Changing a minibinder against an iron dependent repressor domain

The target is a Coriobacteriia protein containing an iron dependent repressor metal binding and dimerisation domain.

Target sequence: MTKALSNLAAAGLVRMSGHDVLLTAEGERAASATLERHRLFERLLVEAGVDARTASAEACRMEHCLSEDSFRRLADRLAPETGAA

Starting binder: SSPVVIRITILEDENGNPIITVDDPEKKAIALFLLAGLARDFLERNADVEGDEEVEAEVRFARKLFARSERLLKEVEAAQ

Co-folded model of the target and the binder:
């Protein structure tokens, strides 16, 4: 806990105040990007027949494996955005 | 200097169970995802540590934090 928070604070992603973890705008953007990756991988694994608990755990391991450019290209190919157009 | 946009408060009840409050309900999923990730990262580094009572206590809290954050995240996602 302490070391992970220190790394995030040093990168400007969080600030600590008493019992509060204060997420900065930069921290929100980083967390949102990681959450997008998690949701995509988890969904694809569940759709492939992996049980929900395993899919969640494996998505967590996968969410940091790709560069941003590679992830975007993969996501666009495998999970096109909502097809409102 | 990036502005603060989400406040996450982490307290403990009388049994040491985490109580998590997020000040913006629209950002609760992101906050809970962050907390679950932090707990998981700590556990990956420290769950096998023996003979250090402070680390063992932190591991027990991190397990509770992970379980609570994951449960609340699933509830938020189910409500969407």

All structures and binding effects described here were computed, and none were measured.

The first variant was T9Y/I10W/L34F, which I'd call a predicted loser for binding the target. Binder Phe34 reached target Leu8 and Val14 as well as Leu23. However, the binder's strand lost hydrogen bonds from position 9 to target Asp20 and from position 10 to the target's His19 backbone, which may have outweighed the extra packing.

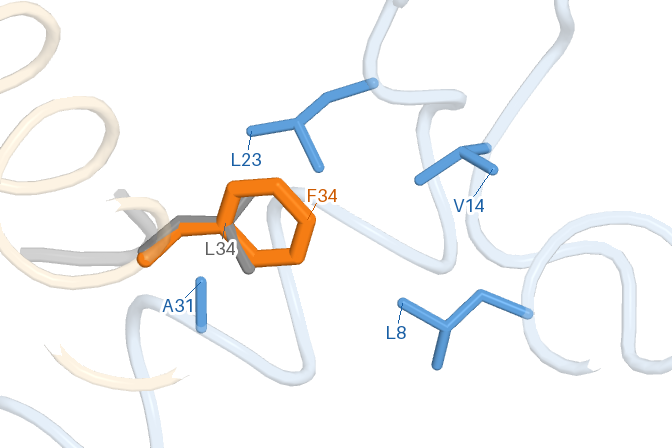
L34F near target Leu8, Val14, Leu23 and Ala31, with the old side chain gray, the new one orange and target residues blue. Here and below, any dashes link polar atoms that lie close in one sampled model; a bond that most other predictions lack is treated as absent in the text.

The next change was S1K/K27Q/R45N, and the predicted hold on the target was looser. Neutral glutamine could not keep binder Lys27's salt bridge to target Glu28, and binder Ser2 lost two hydrogen bonds. Positions 1 and 45 had little contact before or after.

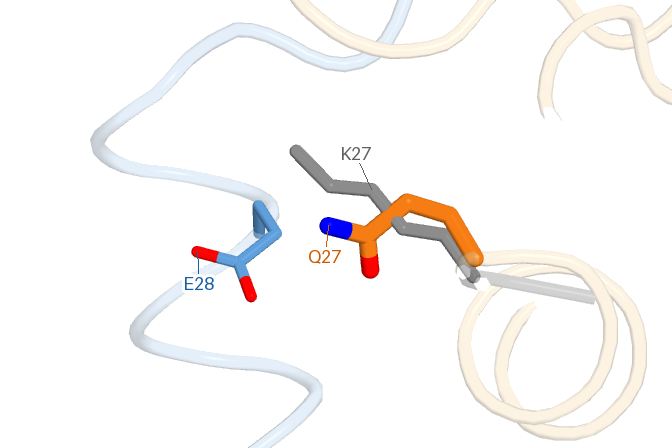
K27Q beside target Glu28.

Carrying K27H/F33N/L34F, the binder was predicted to bind about as well as the running best, still the starting design. The bridge to target Glu28 went again, and binder Asn33 lost touch with target Thr34. Binder Phe34 spread across target Leu8, Val14, Val21 and Leu23, perhaps compensating.

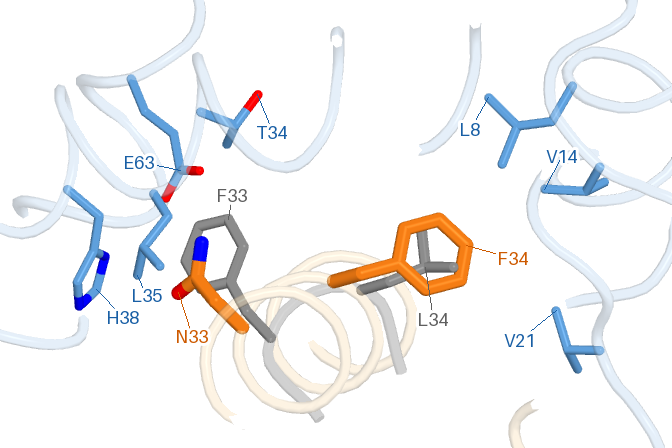
F33N and L34F with target Leu8, Val14, Val21, Thr34, Leu35, His38 and Glu63.

I'd call F33L/E70G/E77T a heavy loser for predicted binding. Binder Leu33 no longer reached target His38, and Thr77 gave up the salt bridge to target Arg39. Gly70 removed only a faint contact with target Ser56, though glycine can also destabilize a helix.

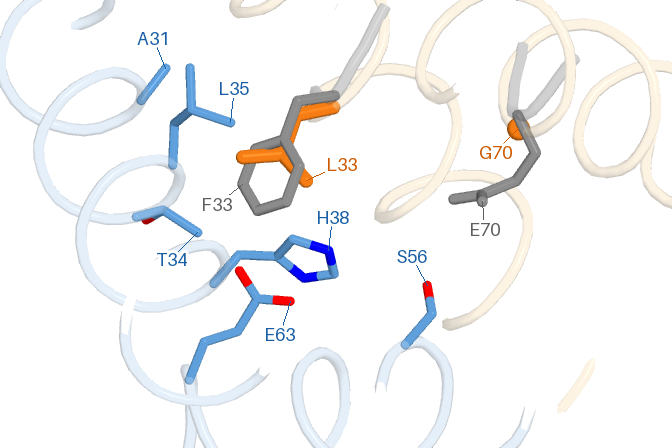
F33L and E70G near target Thr34, Leu35, His38 and Ser56.

With I30T/F42I/E77D, the modelled hold became tighter, and this variant became the running best. Binder Ile30 had only grazed the target, whereas threonine settled against target Ala31 and Ser32 and hydrogen bonded to the serine. Binder Ile42 kept the contact with target Met1, and Asp77 the bridge to target Arg39. A small hydroxyl side chain plausibly suits the partly polar spot by Ser32, though T30 was not tested alone.

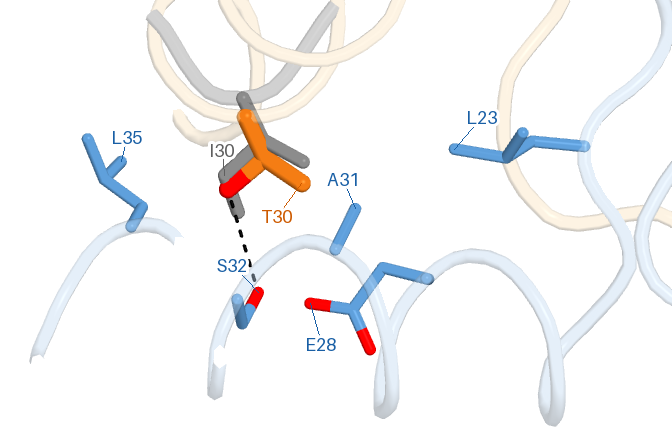
I30T among target Leu23, Glu28, Ala31, Ser32 and Leu35.

Carrying I10E/R40M/I42L, the binder was expected to be far weaker than the running best. Binder Ile10 had paired with the target's His19 backbone, Arg40 had rested on target Cys60, and Ile42 on target Met1. The variant could not be placed reliably on the target, so there were no new contacts to explain the drop.

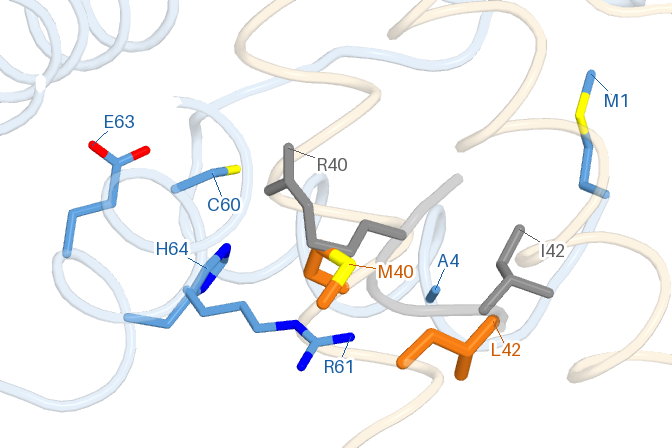
I42L and R40M with target Met1, Ala4, Cys60 and Glu63.

I'd call S2D/P3E/E58R/D77E a loser in the predictions. Binder Asp2 gained a salt bridge to target Arg15 but lost serine's hydrogen bonds to the target's Ala25 and Glu26 backbone, apparently a poor trade. Binder Glu3 kept its backbone bond to target Ala25, and Glu77 still paired with target Arg39. Binder Arg58 lost glutamate's bonds to the target's first two residues.

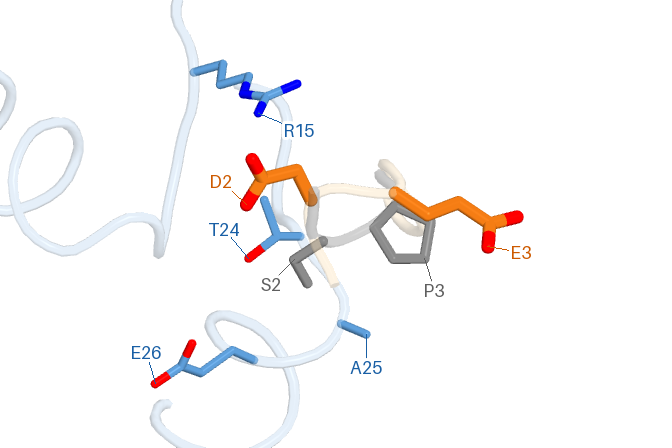
S2D and P3E beside target Arg15, Thr24, Ala25 and Glu26.

Next came F33Y/D41E/E58R, whose computed grip was much looser. Binder Tyr33 added a hydrogen bond to target Glu63, and Glu41 leaned on target Ala4. Binder Arg58 lost its hold on target Met1 and Thr2, but the contacts do not readily explain so large a fall.

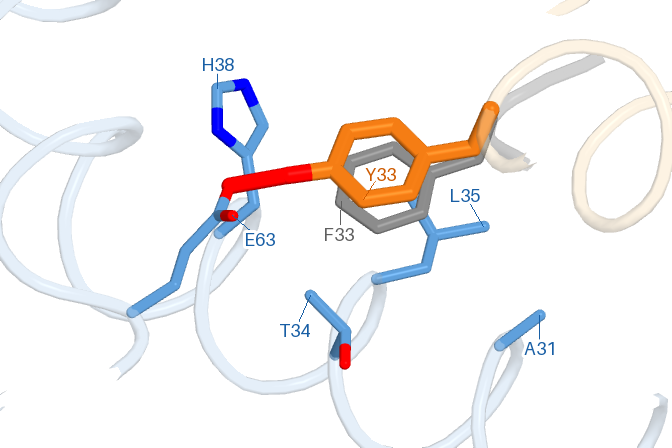
F33Y with target Thr34, Leu35, His38 and Glu63.

With L11I/F33D/L34A, the model pointed to a far weaker binder than the running best. Binder Ile11 still met target His19, but Ala34 no longer reached target Leu23. Binder Asp33 lost the ring's contacts with target Thr34 and His38 and put a negative charge near target Glu63. Lost hydrophobic cover and charge repulsion probably both hurt.

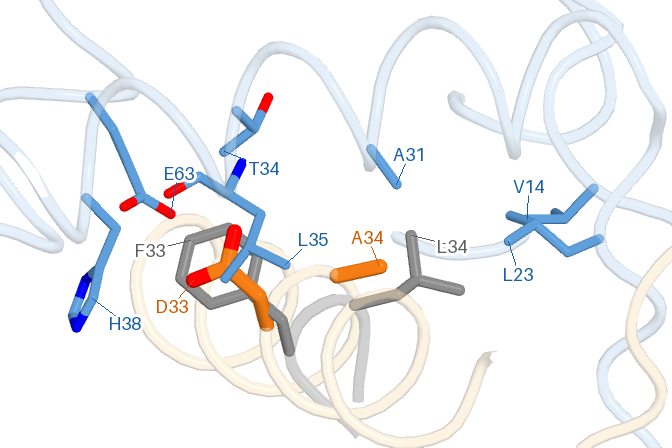
F33D and L34A near target Leu23, Thr34, Leu35, His38 and Glu63.

I'd call S1G/S2K/R7E/R40K a big predicted loser. Binder Arg7 had formed a salt bridge with target Asp20, and glutamate turned that into a likely repulsion. Binder Lys2 lost serine's hydrogen bonds, Lys40 only brushed target Cys60, and Gly1 made no lasting contact.

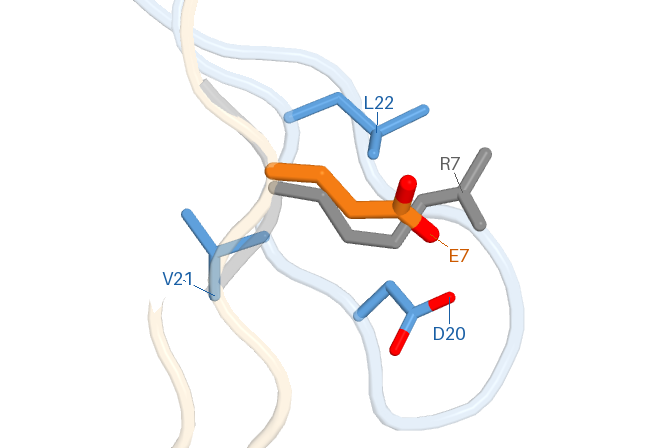
R7E beside target Asp20, Val21 and Leu22.

The change I6F/L34G/L38V/D77Q left the predicted hold much looser. Binder Ile6 and Leu34 had both covered target Leu23, Leu38 had met target Ala4 and Leu5, and Asp77 had paired with target Arg39. No dependable complex emerged, so the cause remained unclear.

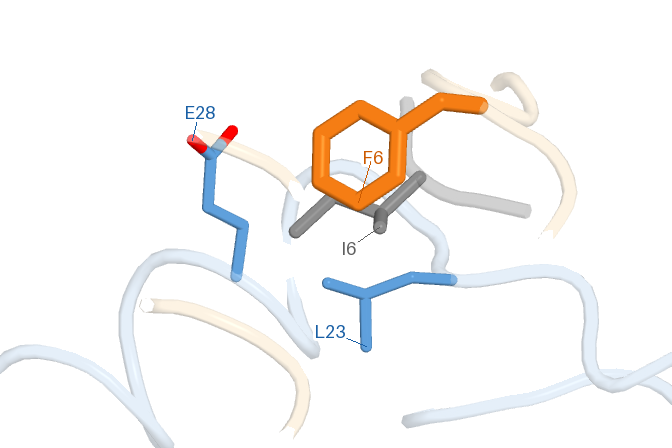
I6F near target Leu23 and Glu28.

Carrying L11M/R40A/I42L, the binder was modelled as far weaker than the running best. Binder Met11 stayed on target His19, but Ala40 lost target Cys60, and Leu42 slipped off target Met1. Arginine's long chain may provide reach that alanine lacks.

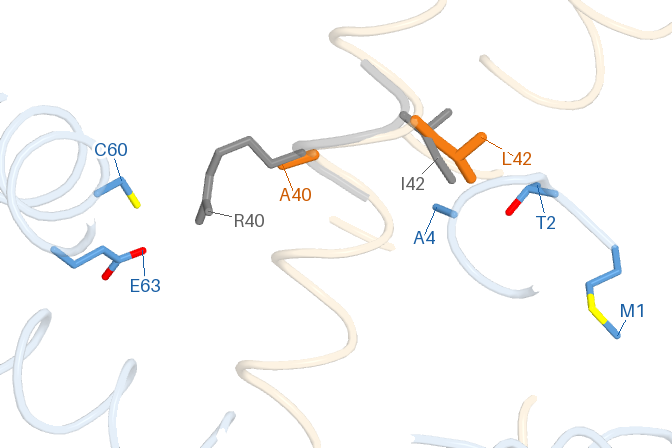
I42L and R40A with target Met1, Thr2, Ala4 and Cys60.

I'd call S2N/L34F/R45E a predicted winner, and it became the running best. Binder Asn2 kept serine's hydrogen bonds and added others to target Thr24 and the Gly12 backbone. Binder Phe34 extended from target Leu23 to Leu8 and Val14, a hydrophobic patch suited to a broad ring. Where binder Arg45 had hardly made contact, glutamate bonded to the backbone of target Lys3 and Ala4. These begin a helix, where exposed amide groups tend to welcome a negative charge. Any of the three changes may have contributed.

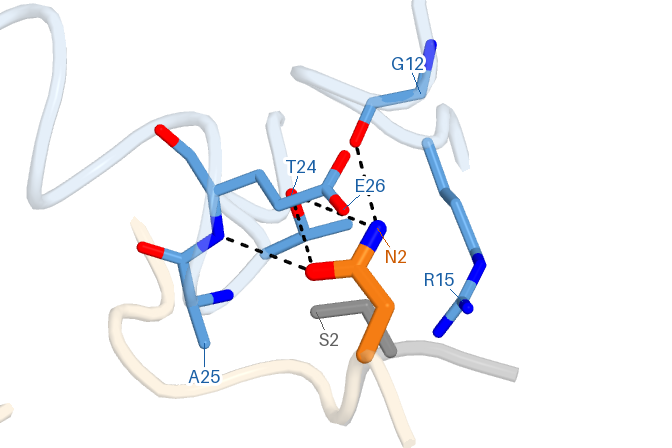
S2N among target Gly12, Arg15, Thr24, Ala25 and Glu26.

After V4A/L38F/I42N, the expected hold was much looser. Binder Ala4 lost valine's packing against target Arg15 and Leu22, Asn42 lost target Thr2, and Asn2 shed several hydrogen bonds. Binder Phe38 touched more of the target than leucine had, from Met1 to Leu8, but that did not rescue the variant.

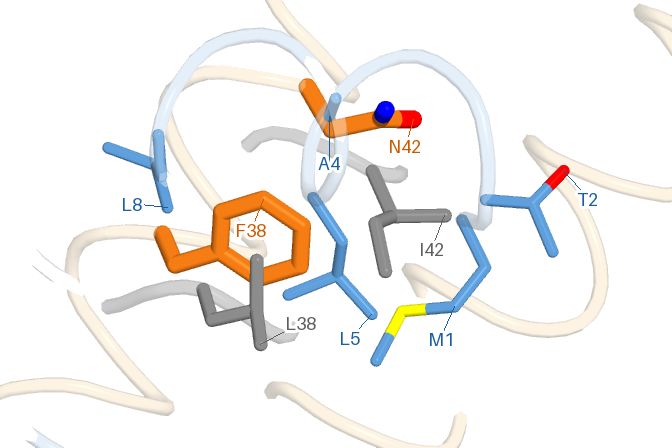
L38F and I42N with target Met1, Thr2, Ala4, Leu5 and Leu8.

Carrying N2S/I6V/D77E, the binder was predicted to be about level with the running best, which stayed in place. Binder Ser2 kept the bonds to target Arg15, Ala25 and Glu26, suggesting that asparagine's extra ones were dispensable. Binder Val6 held target Leu23 while losing Glu28, and Glu77 preserved the bridge to target Arg39.

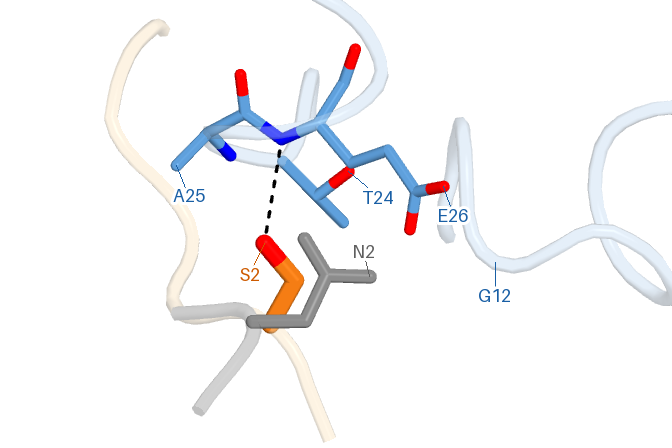
N2S beside target Gly12, Thr24, Ala25 and Glu26.

I'd call P3E/L35A/E58R/D77E a winner for computed binding, and it became the running best. The contacts hardly explain why. Binder Glu3 kept the backbone bond to target Ala25, Arg58 stayed against target Thr2, and Glu77 still paired with target Arg39. Binder position 35 had no steady contact either way, while Ile8 shifted its packing from target Val21 to Leu23. Three of these changes had fared worse alongside S2D, which casts suspicion on that aspartate, although the backgrounds differed.

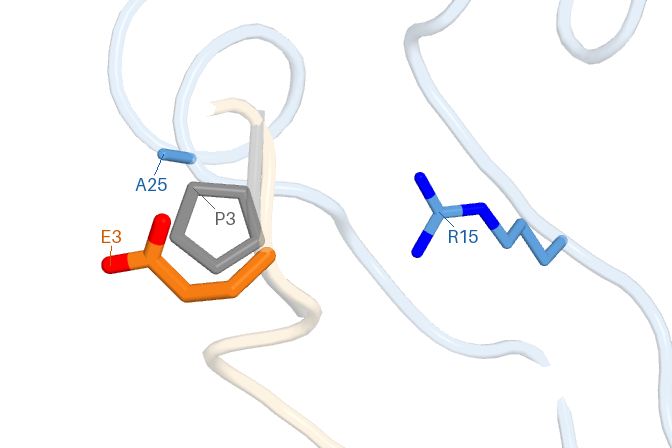
P3E near target Arg15 and Ala25.

The change I8V/F33Y/E77L loosened the modelled hold. Binder Val8 kept its backbone pairing but lost target Leu23, and Leu77 could touch target Arg39 without forming a salt bridge. Binder Tyr33 again bonded to target Glu63, again in a variant that ranked lower.

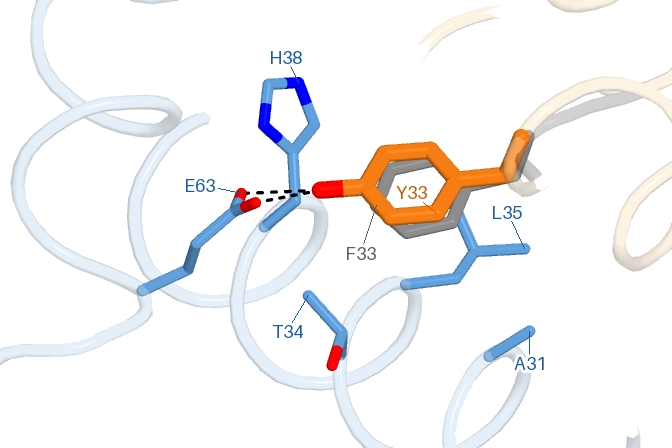
F33Y with target Thr34, Leu35, His38 and Glu63.

With N2A/E45Q/E77A, the prediction was a far weaker binder than the running best. Binder Ala2 lost asparagine's hydrogen bond network, Gln45 lost the bonds to target Lys3 and Ala4, and Ala77 let go of target Arg39. Three polar anchors went together, so their separate costs are unknown.

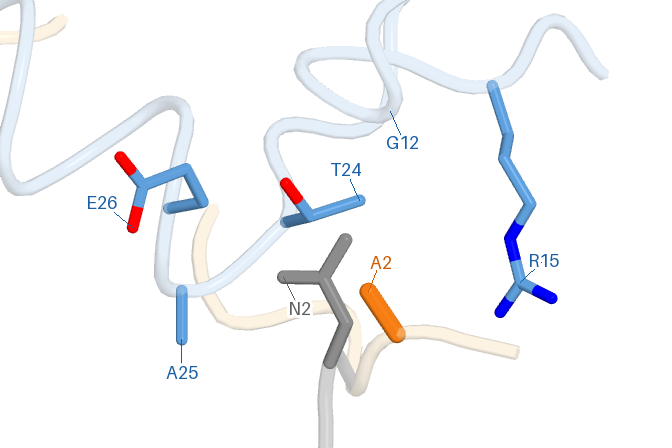
N2A among target Gly12, Arg15, Thr24, Ala25 and Glu26.

I'd call F34L/I42F/E45R/R58E a heavy predicted loser. All four changes restored starting residues. Binder Leu34 retained only target Leu23 from the ring's wide patch, and Arg45 lost the bonds to target Lys3 and Ala4. Binder Phe42 moved from target Thr2 to Met1, and Glu58 had no stable contact.

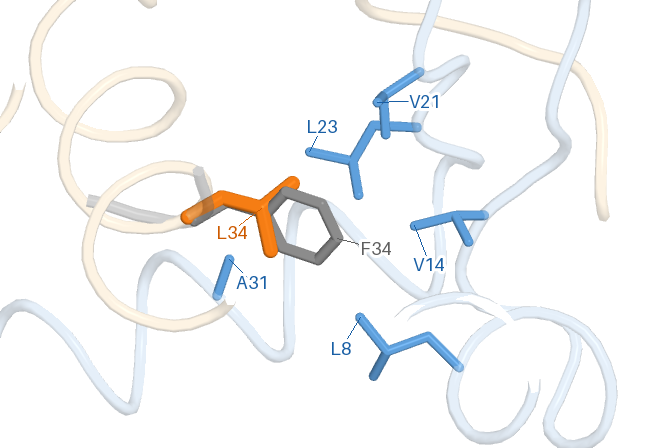
F34L with target Leu8, Val14, Val21, Leu23 and Ala31.

The best design overall was the one made by P3E/L35A/E58R/D77E, predicted to bind far better than the start, with a confidently modelled interface. It carried S2N/P3E/I30T/L34F/L35A/F42I/R45E/E58R, with position 77 back at its original glutamate.

Final binder: SNEVVIRITILEDENGNPIITVDDPEKKATALFFAAGLARDILEENADVEGDEEVEARVRFARKLFARSERLLKEVEAAQ

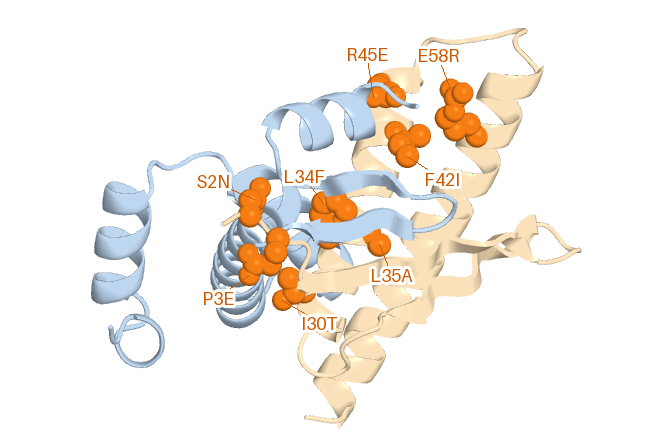
The final complex, with the target pale blue, the binder pale orange and side chains that differ from the start as orange spheres.

For this target, the predictions favor a binder strand that pairs with the target's backbone from His19 to Ala25. That strand carries asparagine or serine at binder position 2 for hydrogen bonds, branched hydrophobic residues at 4, 6 and 8, and Arg7 opposite target Asp20. On the binder's first helix they favor Thr30 beside target Ser32, Phe33 against target Leu35 and His38, and Phe34 over target Leu8, Val14, Val21 and Leu23. Further along, they favor Arg40 on target Cys60, with Ile42 and Glu45 at the start of the target's chain. Binder position 77 does best with either acid, facing target Arg39.

The predictions disfavor acids facing target Asp20 or Glu63, very small residues at binder position 34, charged residues or alanine at 2, and uncharged ones at 77. Because the changes always came in groups, each of these preferences is an inference.